The target is L-2,4-diaminobutyric acid acetyltransferase from Bacillales.

Target sequence: MMLEEVDIRPPSERDGGDMWRAARDAGTLDVNTPYSYLLLGKHFGGTCAVAKRGGKTVGFVTGFRPPGKPDTWFVWQIGVDAEARGQGIGRRLLEHVLGRSDNADIRYLEATVSPSNAASRSLFFGLARSLGLDCEISAGFPAELFPDGAHEKEELYRIGPFTYQP

Starting minibinder sequence: QLEEIEEETRKELPDEDFEEFFENFMYEIKVRGTVDLEDPEALEAEFRKFMPSYLKSSGLFRGFPEDIDLQVNGFARRFRRLLRR

Folding the sequences together gives this model.
């Protein structure tokens, strides 16, 4: 077995199918339509990332800057394939986006996390700790906002203010 | 045996990575304020509630569904060692 180096870069629409596959294979993410991943790669590549090893996408992060909060990066989804875990790829994906020159004005990271998603909780608390910051938790999307009552609440995680040093 | 189970968990999450996970868990407990940091029994209870969700959401859970309690017991042994330090 040959371990190749992981390369992290912005996606384009050509990465959308691979991001969809990675989301599906993560087993813990809401899988959006393939179209949504194409759209994110095409228009939001500057705030998304894909991790590739040997030509295969082994991880991704999607996110955007909310129009009303342009100093904030809202992280939508982050996923790492099972065989690529234990290598810090989730953290590296986040740090790659924060470290881009076009993103130097980002001062806050936000995400919503369901209480049952302990891995995401651990990831964001780990990032906050590494930055020397608190992770503030507040109401995000209460469960009743989701149709059919089939979705756990999402809590808002907020880290900042920071000036990320790549 | 518990020692064998504990050792198998190191294949999934080596000691250095588990120590970082432990620090992140303790930091979350501190921020949320839901468990007394001086109460090792309560900390382990919270860890045992957290761990199945972590294994599933991180993709570290492998094997049959009935094996999750065994994995949790193995990780709990490692958790207790770090609490004693």
């Amino acid at each position: 077995m040959m371990l190749e180096e992981v390369d992290i870069r912005p996606p384009s629409e050509r990465d959308g199918g691979d991001m969809w596959r990675a989301a599906r294979d993560a087993g813990t993410l809401d899988v959006n339509t393939p179209y949504s991943y194409l759209l994110l790669g095409k228009h939001f590549g500057g705030t998304c990332a894909v991790a590739k090893r040997g030509g295969k996408t082994v991880g991704f992060v999607t996110g955007f800057r909310p129009p009303g909060k342009p100093d904030t990066w809202f992280v939508w989804q982050i996923g790492v394939d099972a065989e690529a875990r234990g290598q810090g790829i989730g953290r590296r994906l986040l740090e790659h986006v924060l470290g881009r020159s076009d993103n130097a004005d980002i001062r806050y990271l936000e995400a919503t996390v369901s209480p049952s998603n302990a891995a995401s909780r651990s990831l964001f608390f780990g990032l906050a700790r590494s930055l020397g910051l608190d992770c503030e938790i507040s109401a995000g999307f209460p469960a009743e906002l989701f149709p059919d009552g089939a979705h756990e609440k999402e809590e808002l995680y907020r880290i900042g203010p920071f000036t990320y040093q790549p | 045996q518990l020692e064998e189970i504990e050792e198998e968990t190191r294949k999934e999450l080596p000691d250095e990575d588990f120590e970082e996970f432990f620090e992140n868990f303790m930091y979350e407990i501190k921020v949320r304020g839901t468990v007394d940091l001086e109460d090792p029994e309560a900390l382990e209870a919270e860890f045992r509630k957290f761990m199945p969700s972590y294994l599933k959401s991180s993709g570290l859970f492998r094997g049959f569904p009935e094996d999750i309690d065994l994995q949790v017991n193995g990780f709990a042994r490692r958790f207790r060692r770090l609490l004693r330090r």

All structures and binding outcomes here are computational predictions, and none has been measured.

## Mutant 1: Gly59Met

Taken alone, Gly59Met is predicted to bind about as tightly as the starting design, which remains the reference. The binder's loop glycine only grazes target Arg85, whereas methionine rests against target Ala26 and Arg85. Binder Ser53 meanwhile loses its hydrogen bond to the target's Ser116 backbone, which may offset the added contact.

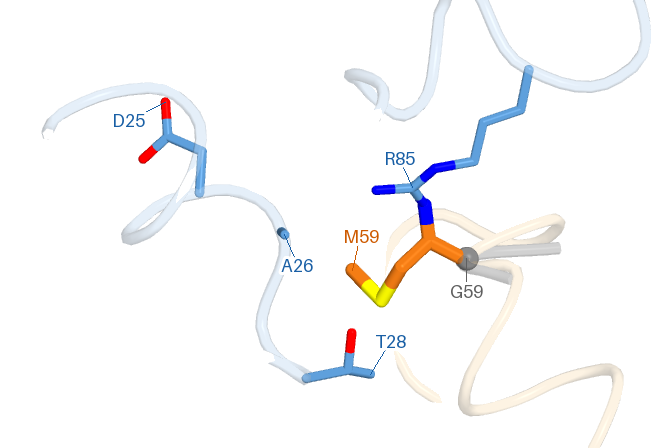
Gly59Met, with the old residue gray, the new one orange, and target Asp25, Ala26, Thr28 and Arg85 blue. Here and below, any dashes link polar atoms that lie close in one sampled model; some don't hold up in repeat predictions, and the text doesn't count them.

## Mutant 2: Ser58Met

With Ser58Met, predicted binding holds, and the reference stays. This helix 3 position keeps its backbone hydrogen bond to target Arg85, and methionine adds packing against target Arg85 and Ala119. Losses nearby may cancel the benefit: binder Ser53 gives up its bond to target Ser116, and binder Ser57 its contact with target Asn117.

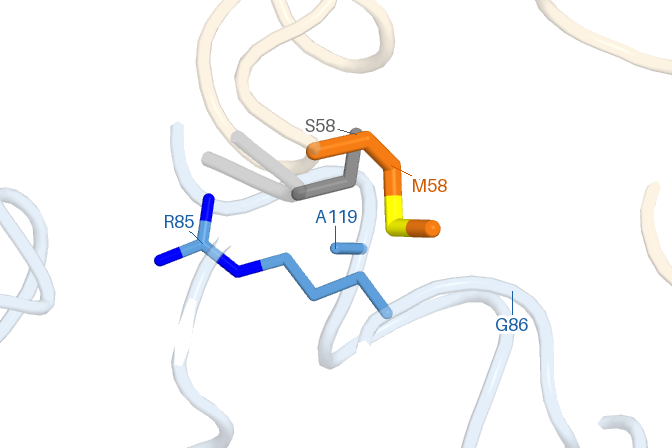
Ser58Met beside target Arg85, Gly86 and Ala119.

## Mutant 3: Tyr27Ala

The modelled interface after Tyr27Ala is far more stable, and this mutant becomes the reference. On binder helix 2, tyrosine lies against target Phe125 and Arg129 and hydrogen-bonds to target Asp134 and the Leu133 backbone. Alanine keeps the packing without those bonds.

Binder Asn24 gains a hydrogen bond to target Ser122 and contact with Phe125, and binder Glu28 bonds to target Tyr157, although binder Ser53 and Ser58 lose their hydrogen bonds to the target. Removing the bulky ring plausibly lets helix 2 seat better.

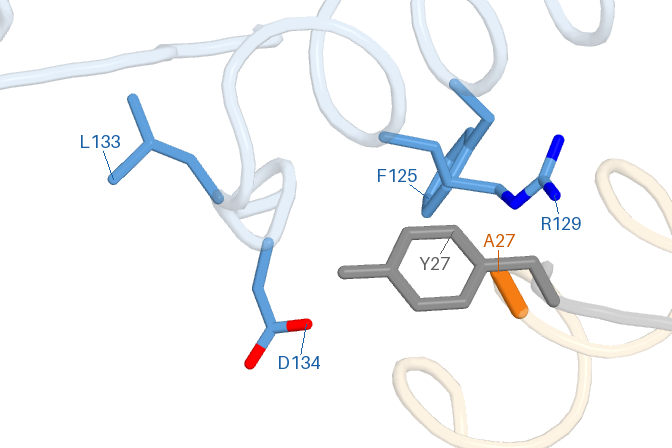
Tyr27Ala with target Phe125, Arg129, Leu133 and Asp134.

## Mutant 4: Val31Gln

Swapped into the reference, Val31Gln severely impairs predicted binding and is dropped. The helix 2 valine sits against target Phe125 and Ile137. Glutamine still meets Phe125, reaches target Asp134 and hydrogen-bonds to the Cys135 backbone, but it leaves Ile137, and binder Glu28 loses its bond to target Tyr157. A polar contact seems a poor exchange for covering this hydrophobic patch.

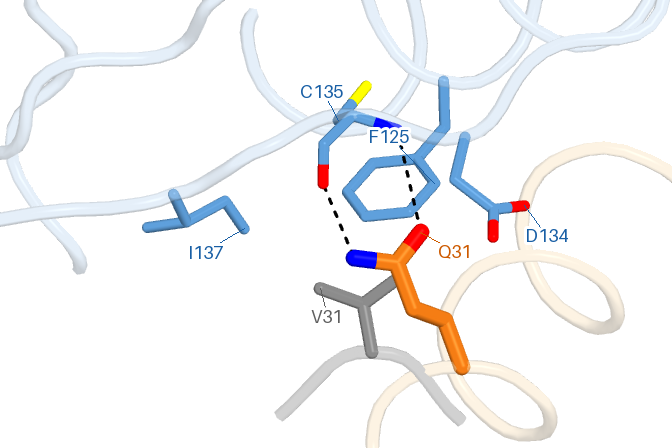
Val31Gln among target Phe125, Asp134, Cys135 and Ile137.

## Mutant 5: Glu20Arg, Glu28Trp, Tyr54Ile

The mutant combining Glu20Arg, Glu28Trp and Tyr54Ile is expected to bind far less tightly than the reference and is set aside. It cannot be placed reliably on the target, so its contacts are unknown. In the reference, binder Glu20 forms salt bridges with target Arg91 and Arg129, binder Glu28 pairs with target Arg121, and binder Tyr54 covers target Ala118, Ala119 and Ser122. Losing acids opposite these arginines is a likely cost, but no single substitution can be blamed.

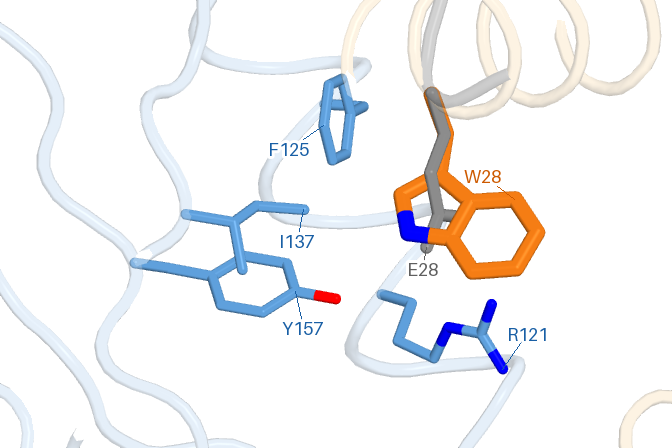
Glu28Trp laid onto the reference pose, with target Arg121, Phe125, Ile137 and Tyr157.

## Mutant 6: Asn24Asp

For Asn24Asp, computed binding worsens sharply, so asparagine stays. Binder Asn24, on helix 2, hydrogen-bonds to target Arg129 and to both the backbone and side chain of Ser122, while touching Phe125. The mutant yields no dependable binding geometry. Aspartate is similar in size but its side chain cannot donate a hydrogen bond, suggesting that the amide matters more than a negative charge near Arg129.

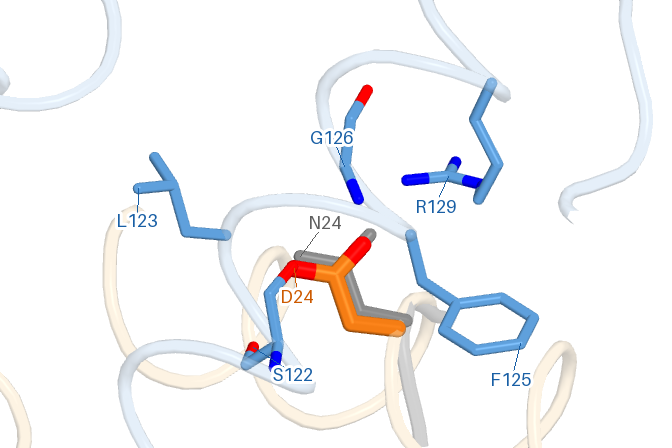
Asn24Asp overlaid on the reference pose, near target Ser122, Phe125, Gly126 and Arg129.

## Mutant 7: Ser53Asp

After Ser53Asp, the interface is predicted to be more stable, and the substitution joins the reference. Serine on binder helix 3 only brushes target Ser116 and Ala118, while aspartate settles against Ser116. That firmer contact may help, but no salt bridge appears, and the contacts explain the gain only partly.

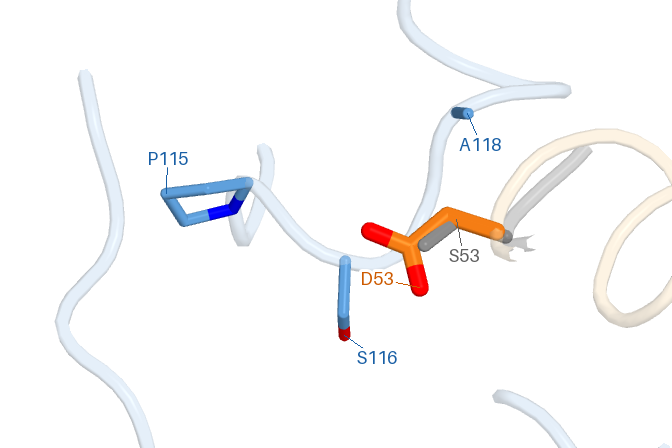
Ser53Asp next to target Pro115, Ser116 and Ala118.

## Mutant 8: Glu12Leu, Phe21Leu, Phe64Ser

Introduced together, Glu12Leu, Phe21Leu and Phe64Ser boost predicted binding, and all are carried forward. Binder positions 12, on helix 1, and 64, in a loop, have no persistent target contact before or after, and position 21 on helix 2 merely skims target Ser122 with either residue. Binder Asn24 gains packing against Ser122, while binder Glu28 loses its bond to target Tyr157. The benefit may be indirect, through the binder's fold, and cannot be assigned to one substitution.

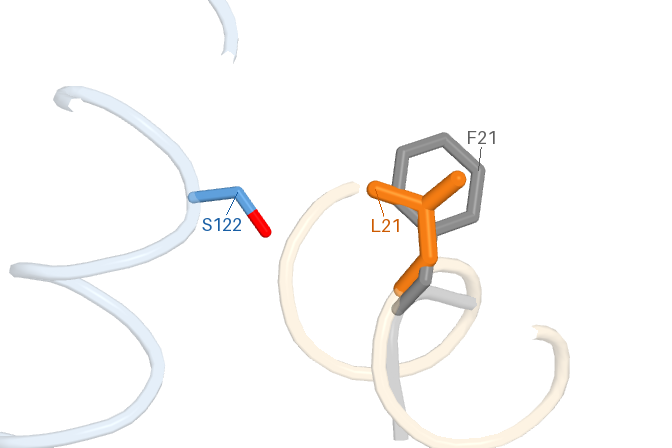
Phe21Leu and target Ser122.

## Mutant 9: Asn24Asp, Arg32Leu, Phe50Tyr

With Asn24Asp, Arg32Leu and Phe50Tyr, the design is predicted to bind far less tightly than the reference, which stands. No trustworthy complex emerges. In the reference, binder Arg32 forms a salt bridge with target Glu155, hydrogen-bonds to Tyr157 and lies against Ile137, while binder Phe50 meets target Ala118 and Arg121. Asn24Asp is damaging alone and could account for the loss, leaving the other substitutions' effects unresolved.

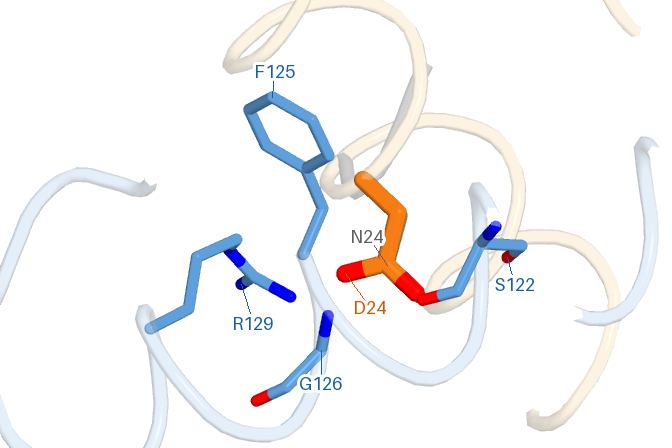
Asn24Asp superimposed on the reference pose, with target Ser122, Phe125, Gly126 and Arg129.

## Mutant 10: Glu23Asp, Ala27Ile, Asp53Pro

Under Glu23Asp, Ala27Ile and Asp53Pro, modelled binding worsens greatly, and none is kept. The mutant's placement is uncertain, so explanations rest on the reference. Shortening binder Glu23 may withdraw it from target Arg129, isoleucine may crowd target Phe125 and Arg129 where alanine fits, and proline may distort binder helix 3 beside target Ser116.

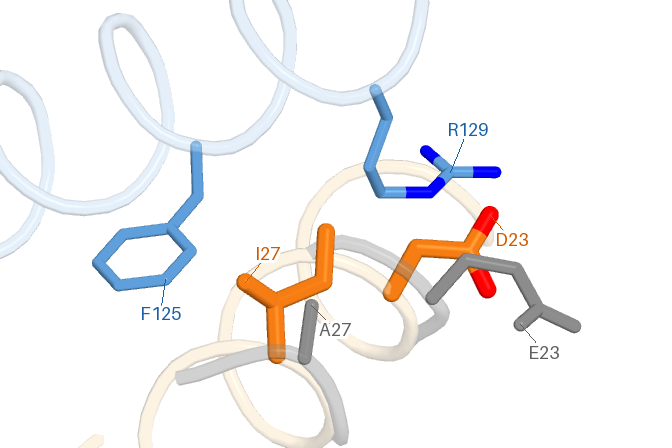
Ala27Ile and Glu23Asp laid onto the reference pose, beside target Phe125 and Arg129.

## Mutant 11: Leu21Ser, Glu23Asp, Arg32Ile

The computed interface after Leu21Ser, Glu23Asp and Arg32Ile is far less stable, leaving the reference unchanged. The new contacts cannot be established, but isoleucine cannot reproduce the binder arginine's polar bonds to target Glu155 and Tyr157. A shorter acid opposite target Arg129 may also contribute, as may serine's lower helix propensity at binder position 21.

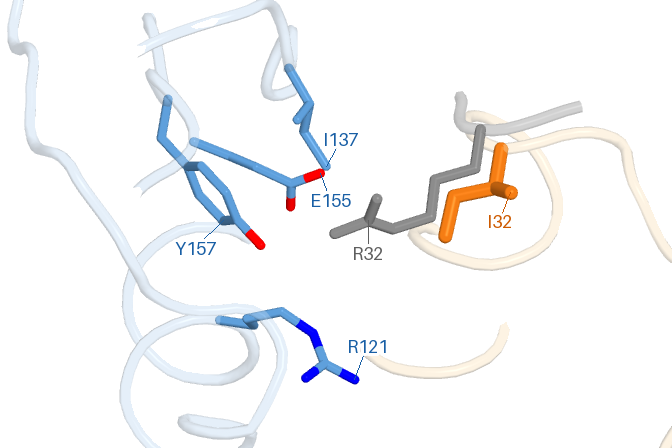
Arg32Ile with target Arg121, Ile137, Glu155 and Tyr157.

## Mutant 12: Glu20Leu, Glu28Val, Val31Leu

Placed in the reference, Glu20Leu, Glu28Val and Val31Leu strongly impair predicted binding and are discarded. No bound arrangement is convincing. Nonpolar replacements cannot maintain the binder's salt bridges to target Arg91 and Arg121, and leucine may fit less well than valine against target Phe125, Asp134 and Ile137. These possible costs cannot be separated.

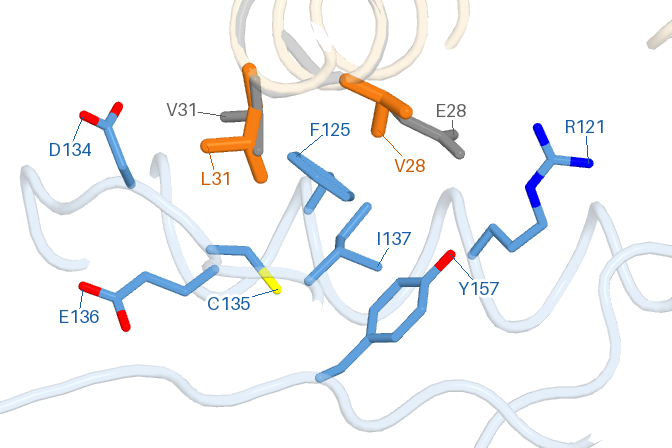
Glu28Val and Val31Leu overlaid on the reference pose, with target Arg121, Phe125, Asp134, Ile137 and Tyr157.

## Mutant 13: Leu21Lys, Arg32Gly, Ser58Thr

Taken together, Leu21Lys, Arg32Gly and Ser58Thr give a mutant expected to bind far less tightly, so the reference is retained. Where it would sit is unclear. Binder Leu21 and Ser58 hardly reach the target, whereas glycine removes the side chain that engages target Ile137, Glu155 and Tyr157 and may loosen binder helix 2. Arg32Gly is therefore a plausible cause, though untested alone.

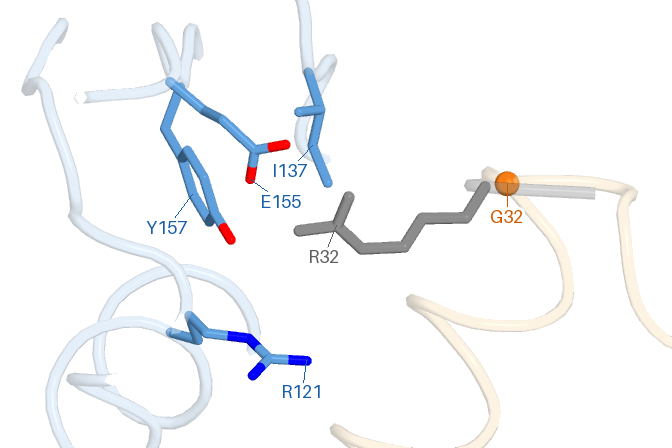
Arg32Gly superimposed on the reference pose, near target Arg121, Ile137, Glu155 and Tyr157.

## Mutant 14: Asn24Thr, Val31Ile, Ser57Thr

With Asn24Thr, Val31Ile and Ser57Thr, predicted binding worsens, and the reference stays. Binder Thr24 touches target Phe125 and Gly126 but lacks asparagine's hydrogen bonds to Ser122 and Arg129. Binder Ile31 keeps valine's partners. Binder Thr57 adds contact with target Thr28 and retains the bond to the Ala119 backbone, but loses the one to Ala118.

Binder Ala27 also parts from target Phe125 and Arg129, and binder Phe50 from target Arg121. The thinner hydrogen-bond network and looser packing probably both contribute.

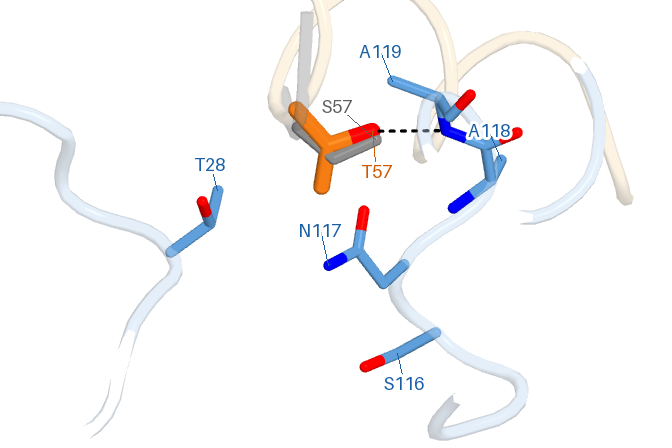
Ser57Thr among target Thr28, Ser116, Asn117, Ala118 and Ala119.

## Mutant 15: Ala27Arg, Arg32His, Tyr54Ile

The interface after Ala27Arg, Arg32His and Tyr54Ile is modelled as far less stable, and none is adopted. Without a reliable complex, the causes are conjectural. Arginine brings bulk and positive charge beside target Arg129, histidine may fall short of target Glu155, and isoleucine lacks the ring that covers target Ala118, Ala119 and Ser122.

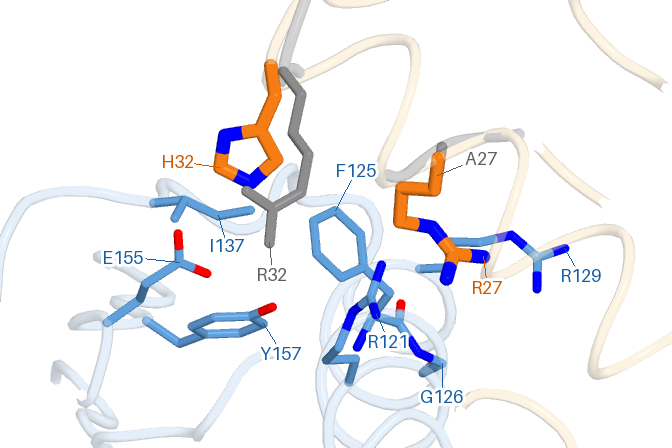
Arg32His and Ala27Arg laid onto the reference pose, with target Arg121, Phe125, Arg129, Ile137, Glu155 and Tyr157.

## What the target wants

The best design overall is mutant 8, predicted to bind far better than the start. It carries Glu12Leu, Phe21Leu, Tyr27Ala, Ser53Asp and Phe64Ser.

Final sequence: QLEEIEEETRKLLPDEDFEELFENFMAEIKVRGTVDLEDPEALEAEFRKFMPDYLKSSGLFRGSPEDIDLQVNGFARRFRRLLRR

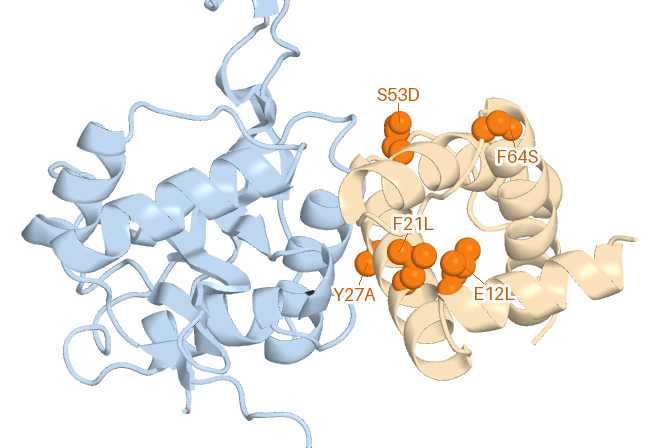
The whole final complex, with the target pale blue, the binder pale orange and side chains that differ from the start as orange spheres.

The predictions favor a binder whose helix 2 fits closely against target Ser122, Phe125 and Arg129. Single substitutions support asparagine's amide at binder position 24, a small side chain at 27 and a compact hydrophobic one at 31, along with aspartate at 53 on helix 3.

Contacts and combined substitutions give less direct support for the rest. Binder Glu20 and Glu28 complement target Arg91 and Arg121, and binder Arg32 pairs with target Glu155. The binder's aromatic Phe50 and Tyr54 cover the surface around target Ala118, where binder Ser57 hydrogen-bonds to the backbone.

On the binder, the predictions argue against aspartate at 24, bulk at 27, glutamine at 31 and, more tentatively, removing the charges at 20, 28 or 32. Methionine at 58 or 59 adds contact without a predicted gain in binding.